# Substitutions in a minibinder against an mRNA capping enzyme domain

The target is the mRNA capping enzyme adenylation domain-containing protein from Teleostei.

Target sequence: MLINGKNEVHMIDRDNSVFHIANLEFPFRKDLRVHLANTLLDGEMIIDKVNGQPVPRYLIYDIIKFNGQPVGQCDFNIRLLCIEKEIISPRMEKMKTGQIDKTKEPFSVRNKPFFDIHAARKFRDSSKA

Starting minibinder: QRRVRRVRNRFLRFLLRHLRPTVTLRRSGNRRTFTLTYRDPDGNVITIILTYYPLGGDDFDDDDFDDDDFDFFDD

Folding the sequences together gives this model.
């Protein structure tokens, strides 16, 4: 997902297809009136089930560039913290105050739940199938 | 099922297959705008508006996607 300004949010597929996504905004943590730009996220669309009904979610699992800064070479824990603090939390704050209406957004934006290396191993072992 | 196969773009096909939305296609020059409408679990009408840009990887040009094929998803 490429965030290049207000109303300049694009989904880039692995096949180099580019879609503009309407009504999705990413406020800046330091000033929620400012929209993020020059930000590149790596993530996936998933379908969650809520009461048997499909709900689309974008799960962010990495960040390559944040607000013009190449962050992809940072430690993974720092990149995960960047996603939580700089992408997810500012959106959540505007949702709590009603400045983002989630019923007008195309899908929810979440960070992928990552645990330490031990938690990731437990998840893999529990699947056994 | 057959309608989903005619859409080759993986992102768009994923949304169509799983959400089974009402779909409207609008063409403007080389742009294609898809409006997907479905209901969330709370009964709200949710709208996804996607505008396709041809950037060299042309999933839709290879599919010859037109209005007649797309109307199958409205059923």

All structures and binding effects here are computed, and none is measured.

## Valine in place of Ile49

Note on valine in place of binder Ile49: predicted binding stays put relative to the reference, the best design so far. Both residues pack against target Ala22 and share a backbone hydrogen bond with it, so the extra carbon of isoleucine seems dispensable on strand 3. The starting design remains the reference.

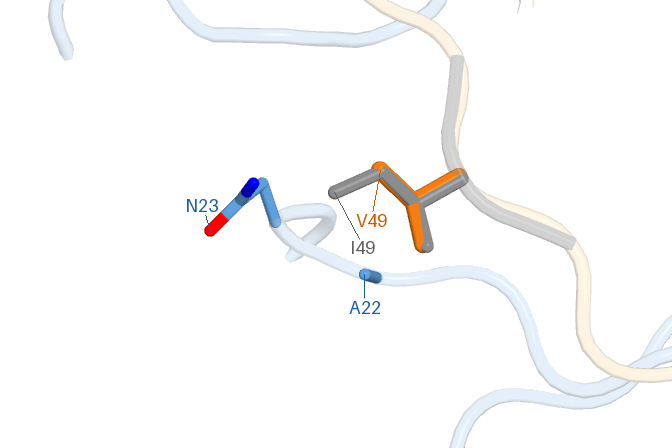
Valine (orange) in place of binder Ile49 (gray), with target Ala22 and Asn23 (blue). These views use one predicted model apiece and draw its polar contacts as dashes; the text goes by what most predictions agree on, which may be fewer bonds.

## Methionine in place of Leu12

When introduced into this binder, methionine in place of Leu12 has no appreciable effect on predicted binding. The longer side chain turns a glancing contact from helix 1 into packing against target Phe19, while binder Asn44 leaves target Thr103. Leu12 stays.

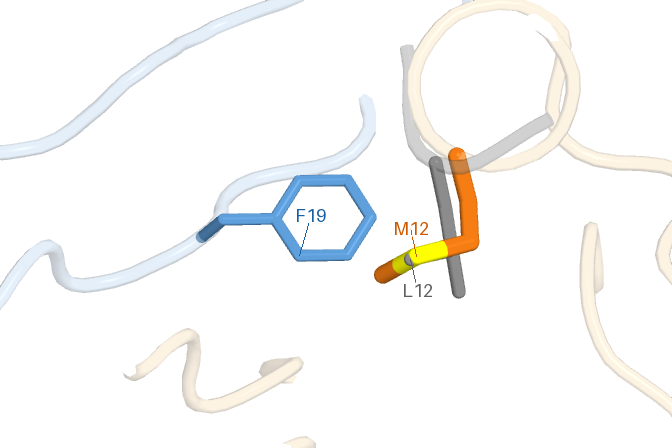
Methionine in place of binder Leu12, with target Phe19.

## Phenylalanine in place of Leu55

Phenylalanine in place of binder Leu55, compared with the reference, produces equivalent predicted binding. The loop leucine rests on target Val18, whereas the ring finds no lasting partner, suggesting that this contact contributes little. The substitution is dropped.

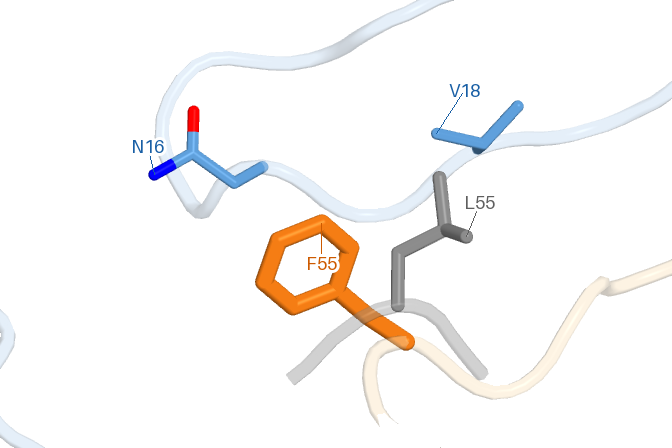
Phenylalanine in place of binder Leu55, with target Asn16 and Val18.

## Methionine in place of Ile48

Note on methionine in place of binder Ile48: predicted binding goes up. From strand 3, isoleucine reaches only target Pro106, while methionine also reaches Pro56 and Phe107. A longer, unbranched side chain probably fits this nonpolar patch better. Among other changes, binder Tyr38 gains a hydrogen bond to the backbone of target Pro106. This variant becomes the reference.

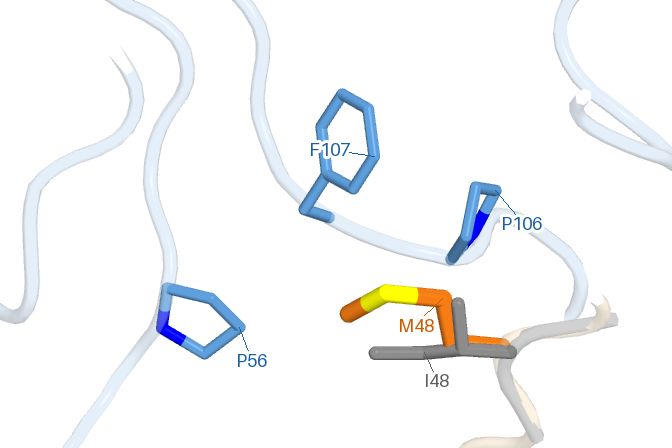
Methionine in place of binder Ile48, with target Pro56, Pro106 and Phe107.

## Leucine in place of Phe11

When introduced into helix 1 of the binder, leucine in place of Phe11 leaves modelled binding about the same. Leucine keeps the packing against target Met11, Phe19 and Met45, and its backbone hydrogen-bonds to target Asp13. This hydrophobic patch apparently does not require a ring. Phe11 stays.

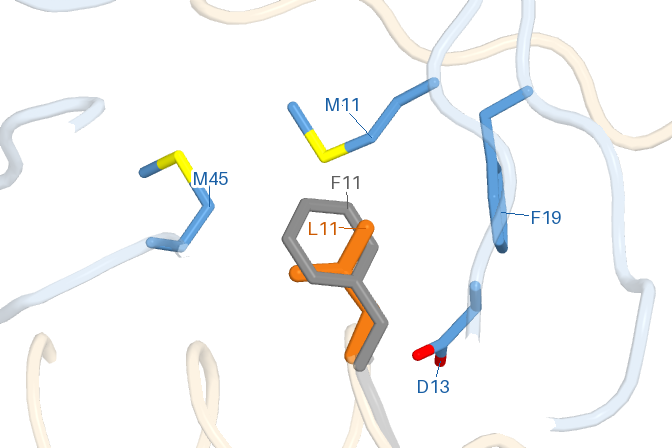
Leucine in place of binder Phe11, with target Met11, Asp13, Phe19 and Met45.

## Methionine in place of Pro54

Methionine in place of binder Pro54 produces computed binding equivalent to that of the reference. Neither residue makes a lasting contact with the target from this loop. The reference is unchanged.

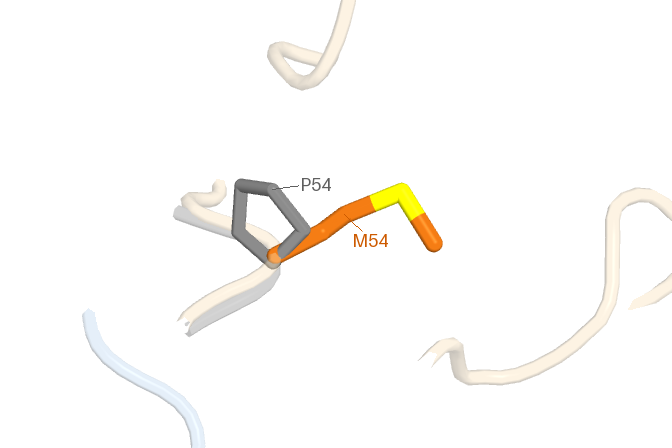
Methionine in place of binder Pro54, with no target residue near enough to draw.

## Asparagine in place of Asp40

Note on asparagine in place of binder Asp40: predicted binding holds steady. Both residues hydrogen-bond to target Gln53 through the backbone of strand 2, which may be why removing the side-chain charge matters little. Asp40 stays.

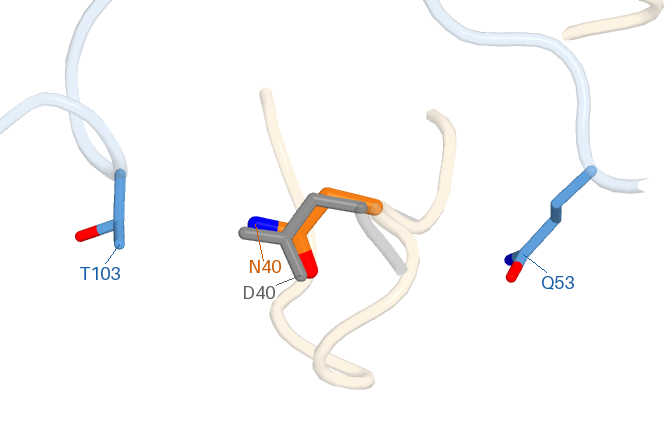
Asparagine in place of binder Asp40, with target Gln53 and Thr103.

## Asparagine in place of His18

When introduced into this binder, asparagine in place of His18 has essentially no effect on computed binding. The smaller side chain still lies against target Ile47 from helix 1, so the imidazole ring appears unnecessary. His18 is retained.

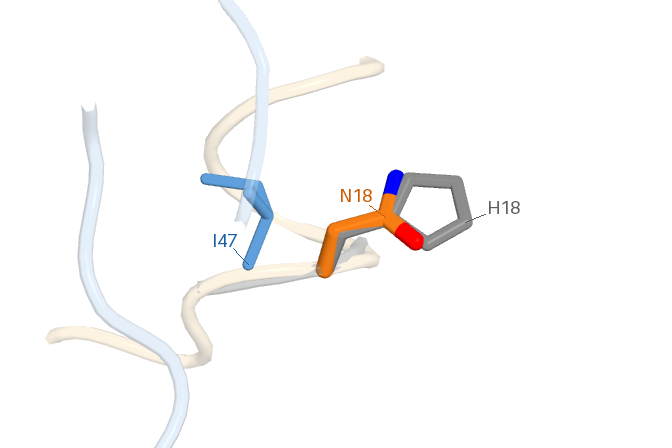
Asparagine in place of binder His18, with target Ile47.

## Proline, arginine, tyrosine and arginine in place of Asn9, Ile46, Thr47 and Leu55

This variant of the binder carries proline in place of Asn9, arginine in place of Ile46, tyrosine in place of Thr47 and arginine in place of Leu55. Compared with the reference, it produces tighter predicted binding.

In its loop, binder Asn9 hydrogen-bonds to target Asp13 and Ser17 and touches Phe19; proline gives up those bonds and packs against Ser17 and Phe19. On strand 3, binder Ile46 lies against target Thr103 and Pro106. Arginine keeps the Thr103 contact and hydrogen-bonds to the backbone of target Lys102, Thr103 and Glu105, whose carbonyls plausibly suit its guanidinium group. Binder Tyr47, like the threonine, only grazes the target, and position 55 has no stable contact before or after.

The substitutions arrive together, so none can take the credit alone. All four enter the new reference.

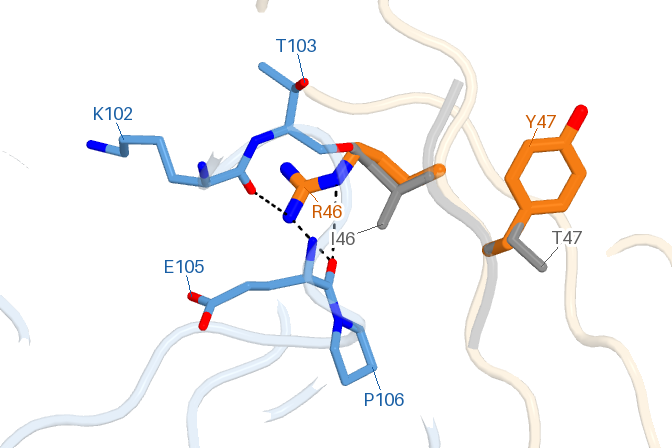
Arginine and tyrosine in place of binder Ile46 and Thr47, with target Lys102, Thr103, Glu105 and Pro106.

## Phenylalanine in place of Tyr53

Note on phenylalanine in place of binder Tyr53: modelled binding stays put. This strand 3 residue stops packing against target Val18 but keeps its backbone hydrogen bond there, along with its contact with target His20. The hydroxyl seems to add little. Tyr53 stays.

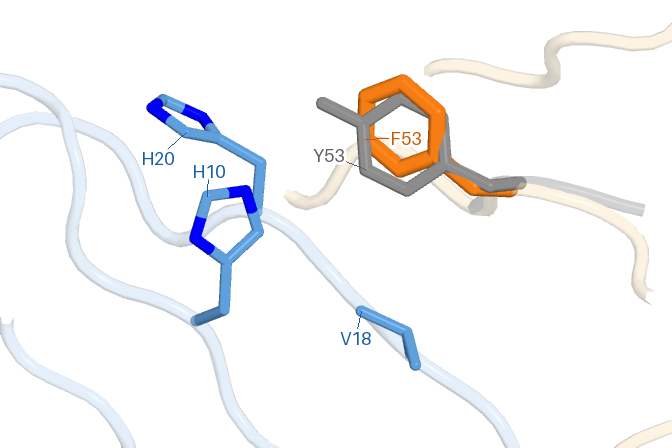
Phenylalanine in place of binder Tyr53, with target His10, Val18 and His20.

## Isoleucine, isoleucine, glutamine and glutamate in place of Leu12, Phe14, Arg39 and Arg46

When introduced together into this binder, isoleucine in place of both Leu12 and Phe14, glutamine in place of Arg39 and glutamate in place of Arg46 severely impair predicted binding.

On helix 1, position 12 loses target Phe19, and position 14 loses target Ile46 while keeping Met45 and Ile47. On strand 2, position 39 gives up a faint contact with target Gln53 and Pro54. Binder Glu46 merely brushes target Thr103 and makes none of the arginine's hydrogen bonds, as expected of a carboxylate facing backbone carbonyls. The binder also shifts on the target, and its Pro9 leaves target Ser17 and Phe19.

Thinner helix packing and an ill-suited negative charge may both contribute, but their effects cannot be separated. The variant is discarded.

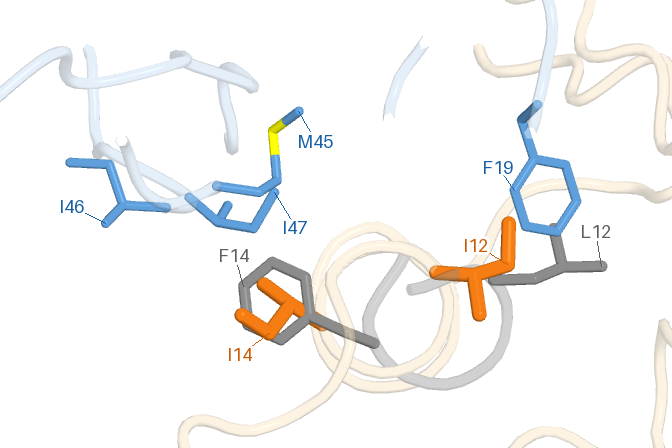
Isoleucine in place of binder Phe14 and Leu12, with target Phe19, Met45, Ile46 and Ile47.

## Methionine in place of Tyr53

Methionine in place of binder Tyr53, compared with the reference, produces equivalent modelled binding. Packing moves from target Val18 and His20 to Val18 and Phe19, and the backbone hydrogen bond to Val18 persists. As with phenylalanine, strand pairing may matter more than the exact side chain. Tyr53 is retained.

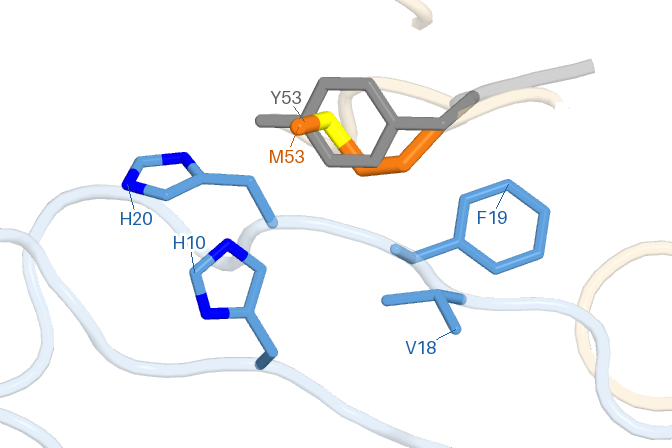
Methionine in place of binder Tyr53, with target His10, Val18, Phe19 and His20.

## Methionine in place of Pro54, beside Arg55

Note on methionine in place of binder Pro54 in the current reference: predicted binding goes up. Neither loop residue holds a contact with the target, so the contacts do not explain the gain. The same substitution is neutral in the earlier reference, which suggests a dependence on context, perhaps the neighbouring binder Arg55. This variant becomes the reference.

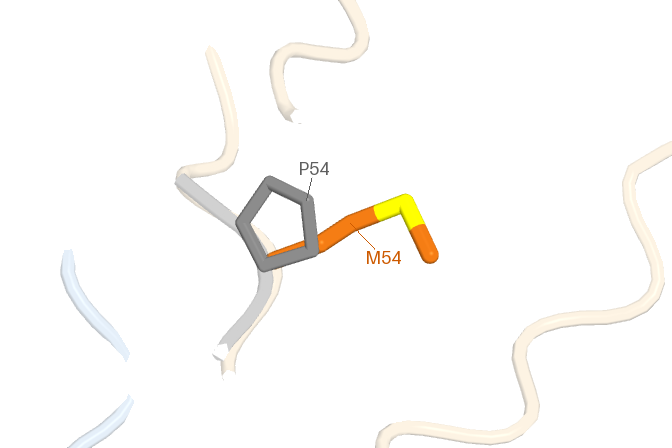
Methionine in place of binder Pro54, with no target residue within drawing range.

## Isoleucine, asparagine, isoleucine and threonine in place of Val4, His18, Arg46 and Tyr47

When introduced together into this binder, isoleucine in place of Val4, asparagine in place of His18, isoleucine in place of Arg46 and threonine in place of Tyr47 leave predicted binding about the same.

Loop position 4 remains free of the target, position 18 still meets target Ile47, and position 47 still grazes target Glu105 and Pro106. Binder Ile46 packs against target Thr103 and Pro106 without the arginine's hydrogen bonds. Meanwhile, the backbones of binder Arg39 and Asp40 regain hydrogen bonds to target Gln53, possibly compensating. Binder Arg46 and Tyr47 thus seem replaceable in this setting, though the reference is unchanged.

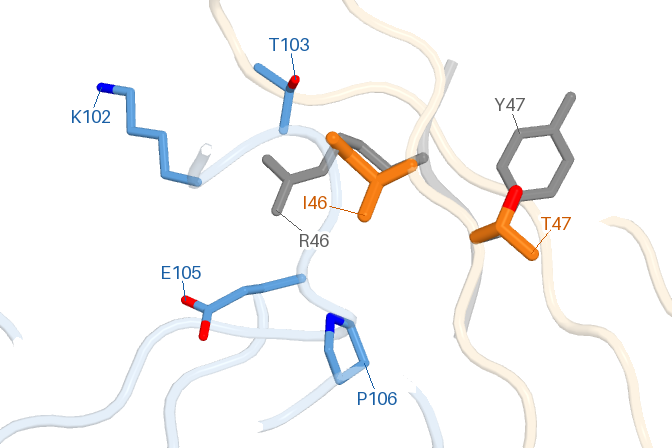
Isoleucine and threonine in place of binder Arg46 and Tyr47, with target Lys102, Thr103, Glu105 and Pro106.

## Leucine in place of Phe11, near Pro9

Leucine in place of binder Phe11, compared with the current reference, again produces equivalent predicted binding. It no longer packs against target Asp13 but keeps the backbone hydrogen bond there and still covers target Met11, Phe19 and Met45, which appears sufficient. Phe11 stays.

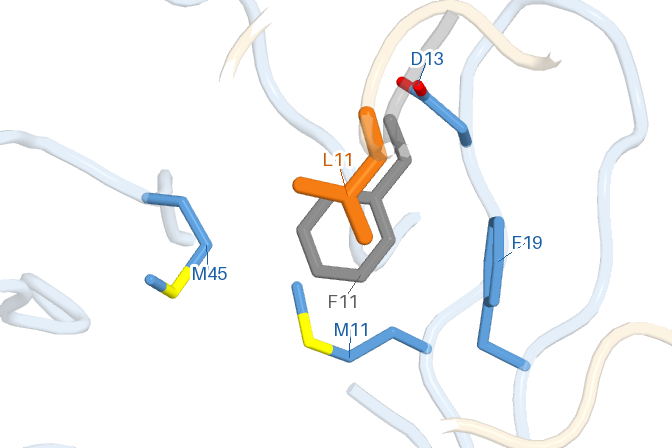
Leucine in place of binder Phe11, alongside target Met11, Asp13, Phe19 and Met45.

## Lysine in place of Tyr38

Note on lysine in place of binder Tyr38: predicted binding goes down. From strand 2, tyrosine rests on target Pro56 and hydrogen-bonds to the backbone of target Pro106. Lysine does neither and touches target Pro54 instead, while binder Arg46 loses its hold on target Thr103. A rigid ring tipped with a hydroxyl probably bridges these target segments better than a flexible, charged chain. Tyr38 is retained.

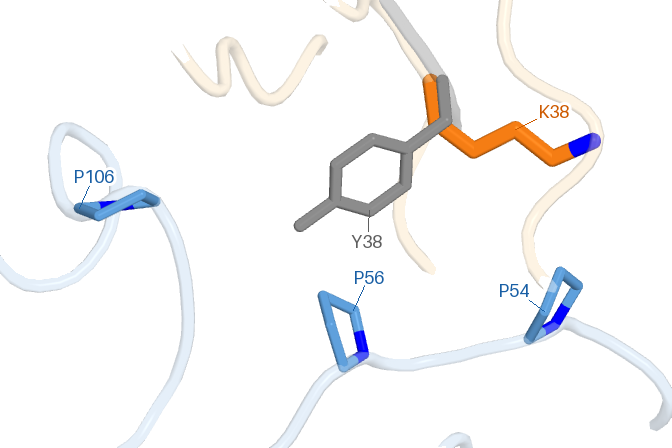
Lysine in place of binder Tyr38, with target Pro54, Pro56 and Pro106.

## Glycine in place of Arg6

When introduced into this binder, glycine in place of Arg6 has no evident effect on computed binding. That fits a loop position where neither residue engages the target. Arg6 stays.

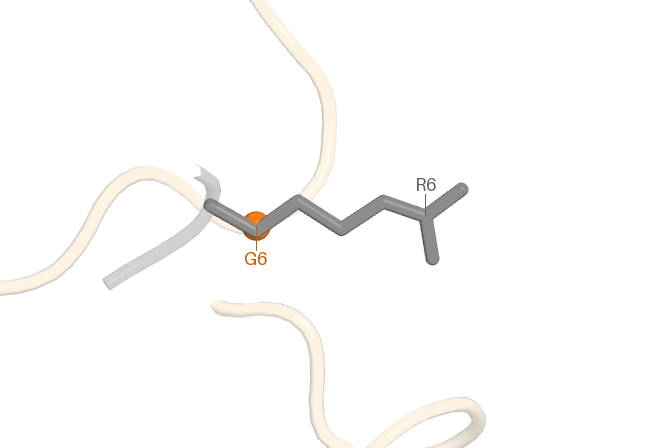
Glycine in place of binder Arg6, with no target residue near enough to draw.

## Proline in place of Gly56

Proline in place of binder Gly56 produces modelled binding equivalent to that of the reference. Proline restricts the backbone, but this loop position has no persistent target contact either way. Gly56 stays.

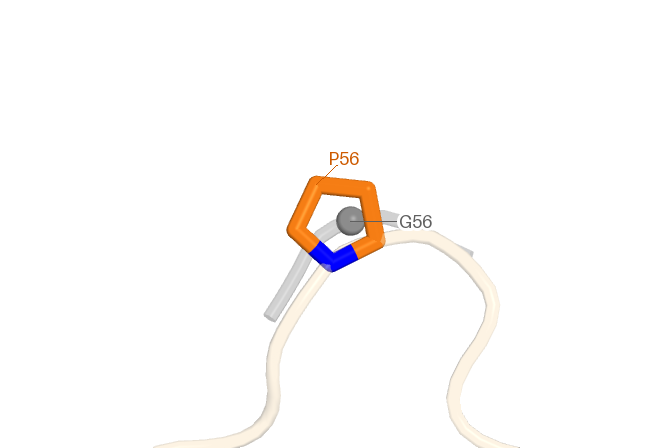
Proline in place of binder Gly56, with no target residue within drawing range.

## The final design and what the predictions favor

The best design overall carries Pro9, Arg46, Tyr47, Met48, Met54 and Arg55. It is predicted to bind far better than the starting minibinder, and its interface is modelled with confidence.

Final sequence: QRRVRRVRPRFLRFLLRHLRPTVTLRRSGNRRTFTLTYRDPDGNVRYMILTYYMRGGDDFDDDDFDDDDFDFFDD

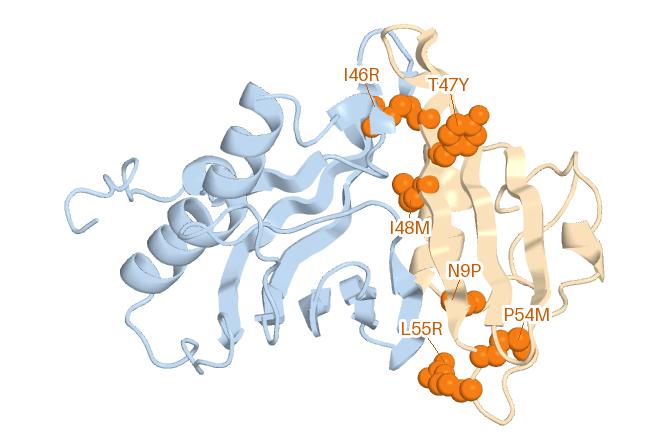
The final complex, with the target pale blue, the binder pale orange and side chains that differ from the start as orange spheres.

The predictions favor a binder strand that pairs through the backbone of positions 49, 51 and 53 with target Ala22, His20 and Val18. Isoleucine or valine serves at 49, and tyrosine, phenylalanine or methionine at 53. Alongside, hydrophobic helix residues at binder positions 11, 12, 14 and 19 cover the surface around target Met11, Phe19, Met45 and Ile47, with leucine matching phenylalanine at 11.

The clearest side-chain preferences lie around target Pro56 and Pro106: a long, flexible methionine at binder position 48, and a tyrosine at 38 that both packs and hydrogen-bonds. Binder position 46 accommodates arginine or isoleucine. Binder Pro9 and Arg55 are supported only as part of a group, and Met54 helps only in the later background.

The predictions disfavor lysine at binder position 38 and, strongly, the combination of isoleucines at 12 and 14, glutamine at 39 and glutamate at 46.